A tryptophan in a loop, next to a proline, was the most distinctive residue of the site on this DUF721 domain-containing protein from Wenzhouxiangella. Nearby lay a helix of mixed nonpolar and charged residues and a set of strands. The binder was an 82-residue minibinder with four helices.

Target: MKQGAEKLPIDIVAGSNPLQRLVRAQRVFEALDAKIQPALSQAVRGRIRVACVDGETLVLAADSPVWASRARLEADHALEIARTVWPEALTKVRVIVATGSG

Starting binder: MRSRIRRYWEEARSLTFEEIMEILERIEERVEGAGPEEVEFLGRALFNLEQIMDYLDDFTPEEKERIRRAYRRVRRRVRARQ

Modelled complex:
């Protein structure tokens, strides 16, 4: 007989409401990212991702300065896709370099 | 759809200093005995917290320094397990 979840990252957040809230926000950004990735050229796909939304700015994180430079060529297109999903106004996009990201 | 996205984001933007410190403590506690999948998950949560900290700016300079110090400590422990 089977009890509980099958093995879940979810159990790692149990008992902490703030951590659960952070994880739910993470899922929001992951969902936004999933809408954007198909619109990126294959060369940059998977090398950048949505980091967050800061006010009216979509923030994209790239794996390295080289990838950030490439991503800036496609950033406006990513912003247009994000505007179709995000519930508030987005007017700017910014690409940062994420250190230590996996 | 769009209302769910707005709700979740608003919940994250409302994190208080004490809640951020709790998040960092919980990650630090859980990484010590975690398996590889759990370590990866906790690392992503920590990265996500870093990304949103810039607009969580209702904190005093003292609170910001405490958050940074705790964040650096926890990041070091998570990286040691990766």

All structures and binding outcomes here were predicted, and none was measured. Each round edited the best design so far and was compared with it.

## Round 1: Y71H

Y71H left computed binding about the same and was not kept. Neither tyrosine nor histidine at this helix 4 position made steady contact with the target, which probably explains the indifference.

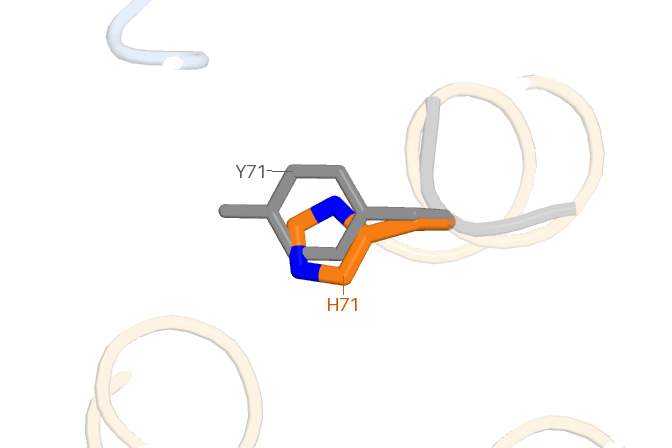
Y71H, with the old binder laid onto the new pose, the old side chain gray and the new one orange; target residues, blue in close-ups, are too distant to appear. Each close-up shows one of several predicted models, with close polar atoms joined by dashes; only those that persist from model to model count as bonds in the text.

## Round 2: Y8W+A12L+E38Y

Y8W+A12L+E38Y was predicted to impair binding and was dropped. In binder helix 1, Y8 had rested against target R24 and V28, and A12 had grazed target R21 and A25. E38, in helix 3, had met target I12. All the replacements were bulkier, so crowding was plausible, but the variant could not be placed reliably.

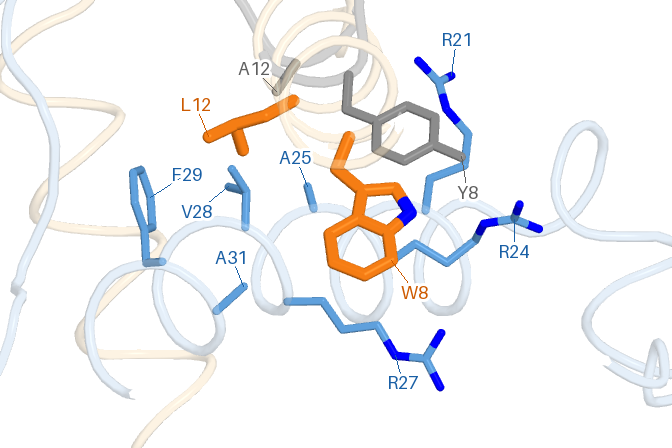
Y8W and A12L near target R21, R24, A25 and V28.

## Round 3: I5G

I5G scored about level with the best design so far and was not adopted. Binder I5, in helix 1, had nestled against target V28, W86 and P87. Those contacts did not explain why losing the side chain cost so little, and the variant's uncertain pose left the result in doubt.

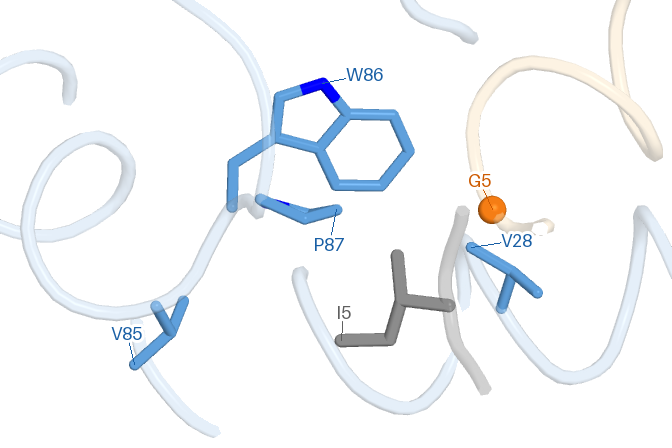
I5G beside target V28, W86 and P87.

## Round 4: W9V+F41E

Computed binding went down with W9V+F41E, which was discarded. Binder W9, in helix 1, had leaned on target F29, while F41, in helix 3, had covered target P9, I12 and V23. Either the shorter reach of valine or an acid among nonpolar neighbors could have been responsible; no dependable pose emerged.

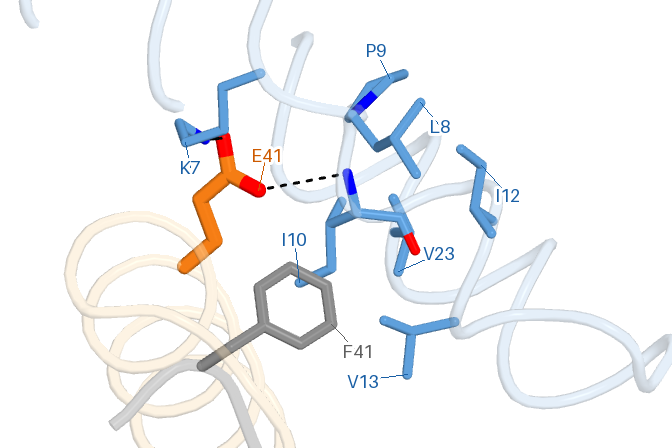
F41E near target P9, I12 and V23.

## Round 5: E19K

E19K was expected to reduce affinity and was set aside. Binder E19, in helix 2, had touched target P18 and formed a salt bridge with target R21. The new pose was unresolved, but reversing the charge probably turned that attraction into repulsion.

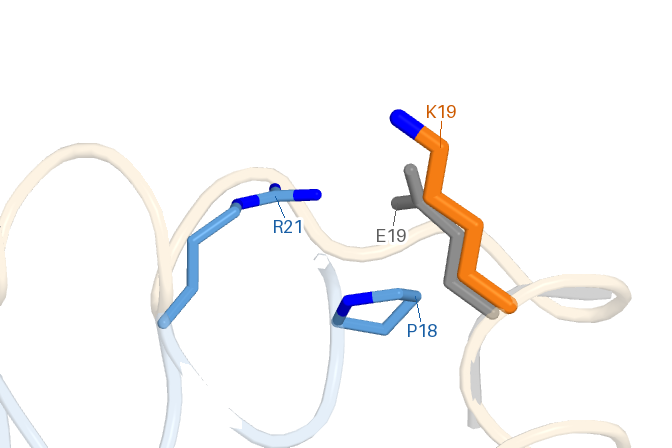
E19K near target P18 and R21, with the variant laid onto the earlier design's pose.

## Round 6: R2D+R30A+A45L

R2D+R30A+A45L made little difference to predicted binding, and the starting design remained the best so far. Binder R2 (helix 1) had hydrogen-bonded to the backbone of target T84 and V85, and R30 (helix 2) to that of target I12 and A14. Both lost those bonds, while L45 (helix 3) settled against target L22 and V23. Gains and losses may have cancelled.

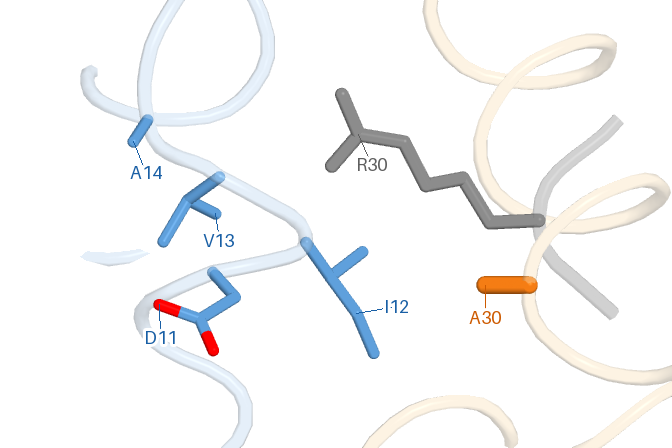
R30A beside target I12 and A14.

## Round 7: I5V+I23N+R79K

I5V+I23N+R79K scored below the best design so far and was dropped, with no trustworthy pose. Binder I23, in helix 2, had sat on target P18, L19 and L22, a nonpolar patch poorly suited to asparagine. That edit was the likeliest cause, though not isolated: position 5 had seemed to tolerate glycine, and R79, in helix 4, had only skimmed target T99 and G100.

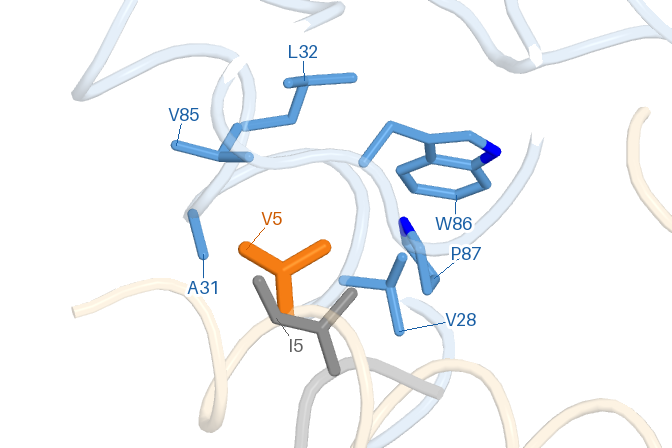
I5V near target V28, W86 and P87.

## Round 8: F47Y

F47Y was predicted to impair binding and was not kept. Binder F47, in helix 3, had lain against target A61 and A98. The added hydroxyl may have lacked room or a hydrogen-bond partner beside these alanines, although the variant's placement was too uncertain to tell.

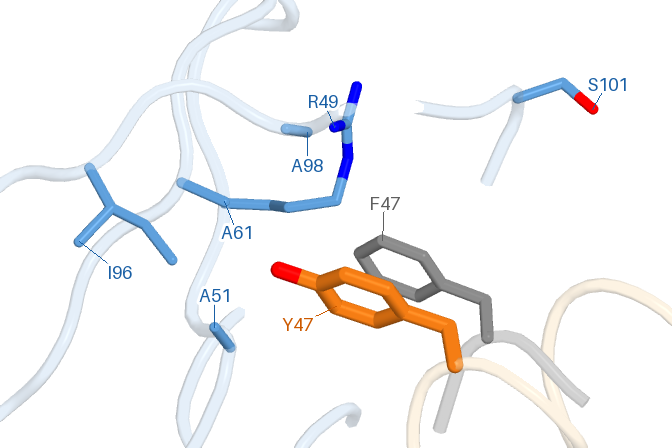
F47Y near target R49, A61 and A98.

## Round 9: R6E+I23V+Q51I

Computed binding went up with R6E+I23V+Q51I, which became the best design so far. In binder helix 3, I51 touched target A51 and C52, where glutamine had met only A51. V23 held target P18 and L19 but lost L22. In helix 1, E6 gave up arginine's hydrogen bond to the target P87 backbone and approached the like charge of target E88.

Binder W9 also gained contact with target C52 and a hydrogen bond to the V53 backbone, and binder F47 reached target R49. A closer fit to the strands may have outweighed the losses, but no single edit could be credited.

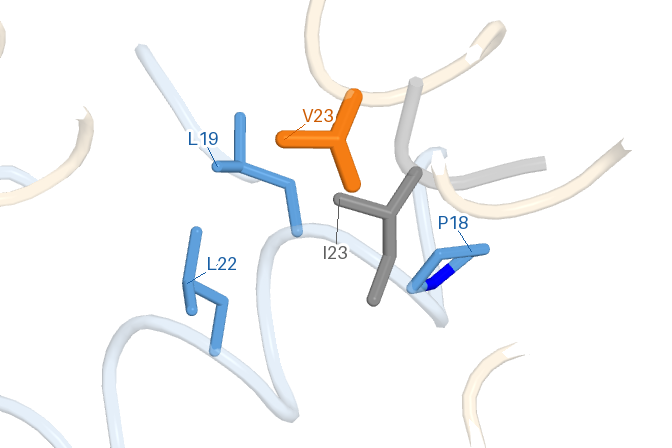
I23V against target P18, L19 and L22.

## Round 10: F47Y+I52M+R79T

F47Y+I52M+R79T scored far below the best design so far and was discarded. Binder F47 had been resting on target R49, A51 and A61, whereas I52 (helix 3) had only brushed target L22, and R79 target S101 and G102. The new pose was unclear. F47Y probably contributed, given round 8, and the other edits may have deepened the loss.

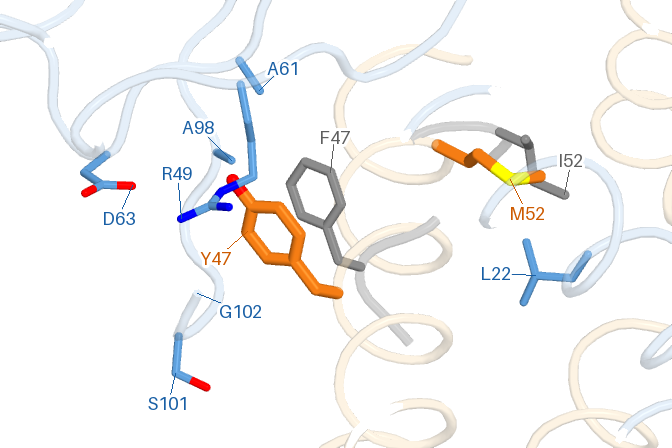
F47Y and I52M near target L22, R49 and A61.

## Round 11: N48L

N48L was expected to enhance affinity and was carried forward. Binder N48, in helix 3, had touched target L22 and Q26 and hydrogen-bonded to the L22 backbone. Leucine gave up that bond but extended the contact to target A25 and F29. Covering more of this largely nonpolar helix face was apparently worth more than the polar link.

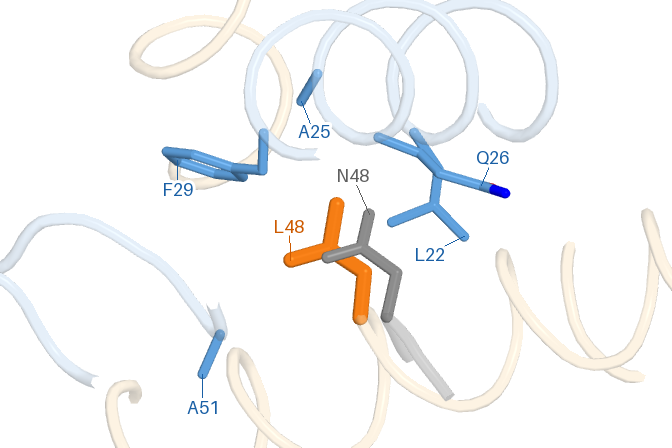
N48L among target L22, A25, Q26 and F29.

## Round 12: E11Q+L49M+I52A

Computed binding fell sharply with E11Q+L49M+I52A, and the edits were dropped. Binder E11, in helix 1, had touched target R21 and formed a salt bridge with target R24, which neutral glutamine cannot reproduce. L49 and I52, in binder helix 3, had lain just within reach of target L22 and may have supported the binder's core. Without a credible pose, these explanations could not be separated.

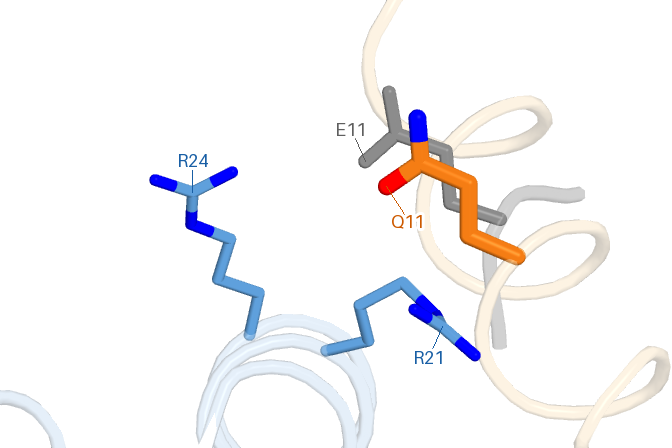
E11Q near target R21 and R24.

## Round 13: Y55M

Predicted binding was essentially unchanged by Y55M, which was not adopted. Binder Y55, in helix 3, had hydrogen-bonded to target D54. Methionine still lay against D54 without that bond, suggesting that the hydroxyl added little.

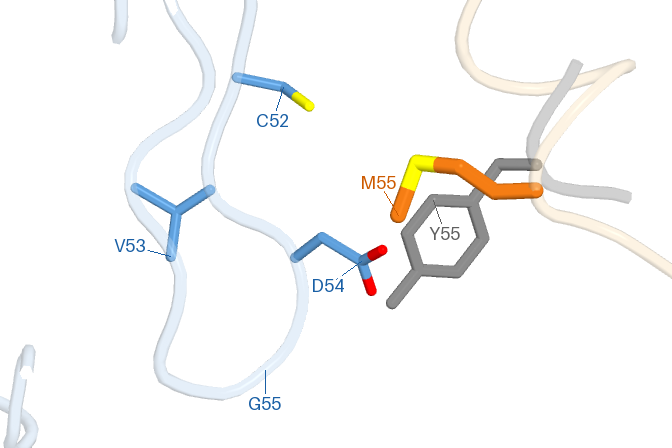
Y55M beside target C52 and D54.

## Round 14: R26P

R26P was expected to reduce affinity and was set aside. Binder R26, in helix 2, had hydrogen-bonded to the target G15 backbone and touched target S16; proline made no lasting contact. Binder E22 and I27 also lost their target contacts, consistent with proline distorting the helix.

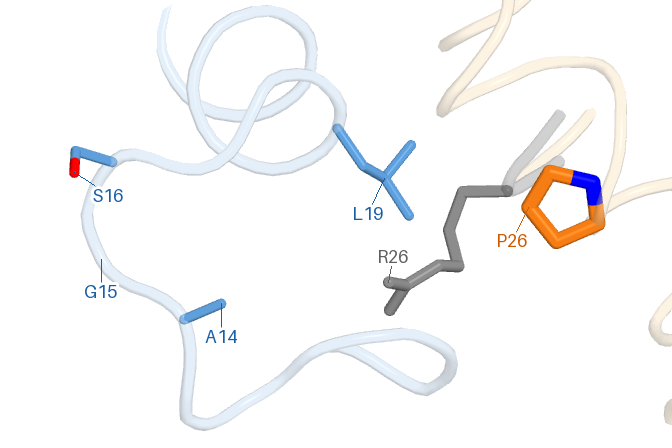
R26P near target G15, S16 and L19.

## Round 15: F41R+R44G

F41R+R44G was predicted to improve binding and became the best design so far. In binder helix 3, F41 had spanned target L8, I12, V13 and V23; arginine kept only V23 and came near the like charge of target R27. Glycine removed the salt bridge from binder R44 to target E30. These local changes did not explain the gain. Elsewhere, binder A12, R30 and E50 newly reached target L22, L19 and A98, respectively, so the binder may have shifted into a better fit.

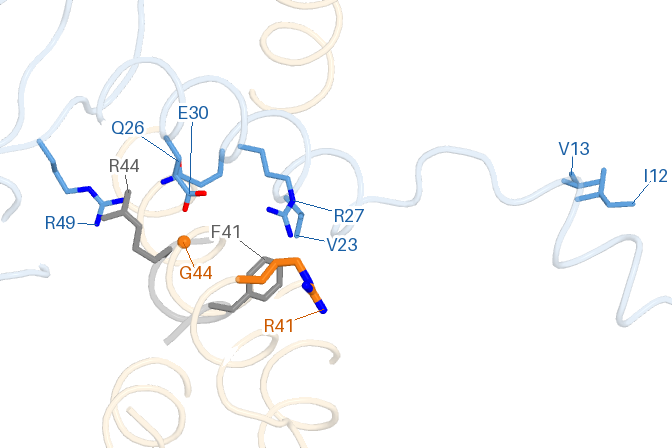
F41R and R44G near target V23, Q26, R27 and E30.

## Round 16: R75K

R75K scored about the same as the best design so far and was not kept. Binder R75, in helix 4, had hydrogen-bonded to the target G100 backbone, which lysine scarcely reached. That bond to a loop apparently counted for little.

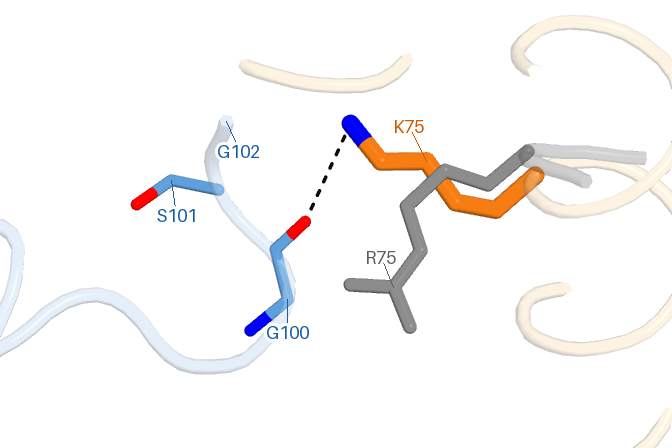
R75K near target G100, S101 and G102.

## Round 17: G43E

G43E was predicted to improve binding and was kept. Glycine at this position in binder helix 3 had made no steady target contact, whereas glutamate formed a salt bridge with target R49. The new charge pair was the likely source of the gain, perhaps aided by glutamate's greater helix propensity.

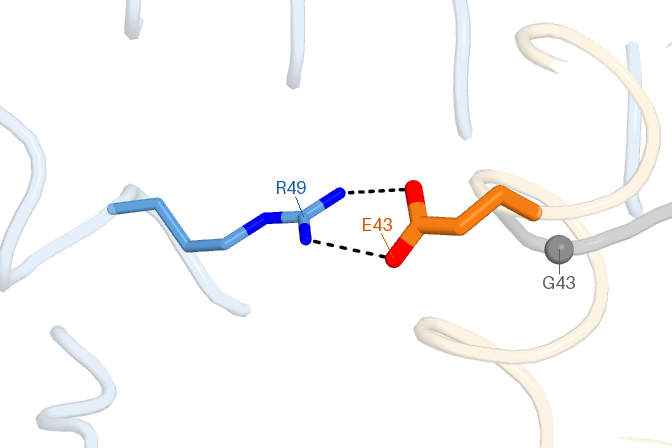
G43E beside target R49.

## The best design and what the target favors

The best design overall carried R6E+I23V+F41R+G43E+R44G+N48L+Q51I. Its computed binding was far better than that of the starting binder, and its interface was predicted with confidence.

Final binder: MRSRIERYWEEARSLTFEEIMEVLERIEERVEGAGPEEVERLEGALFLLEIIMDYLDDFTPEEKERIRRAYRRVRRRVRARQ

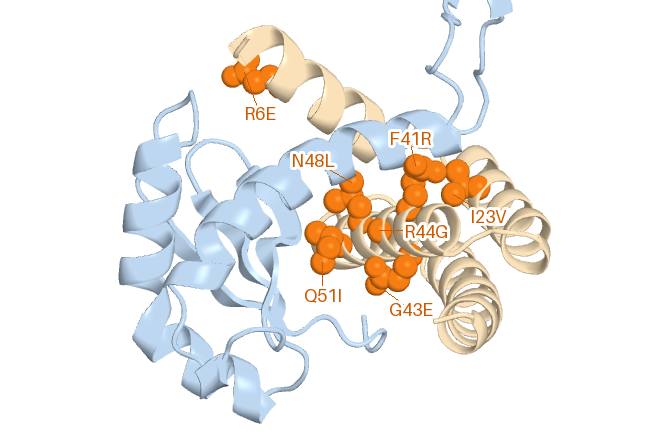
The final complex, with the target pale blue, the binder pale orange and side chains that differ from the start as orange spheres.

The predictions favored nonpolar cover for the target helix: leucine at binder position 48 against target L22, A25, Q26 and F29, and valine or isoleucine at binder 23 against target P18 and L19. On the target strands they favored phenylalanine at binder 47, over R49, A51 and A61. Binder W9 and I51 also met the strands, though neither was tested alone.

Around this nonpolar center, the predictions favored acids facing the target's arginines: binder E19 with R21, E43 with R49 and, less certainly, E11 with R24. The hydrogen bonds from binder positions 55 and 75 appeared dispensable, and the value of binder I5 beside target W86 remained uncertain.

The clearest binder changes to avoid were a positive charge at 19, proline at 26 and tyrosine at 47. Asparagine at 23, loss of the acid at 11 and extra bulk at 8 and 12 were also suspect, but only on the evidence of combined edits.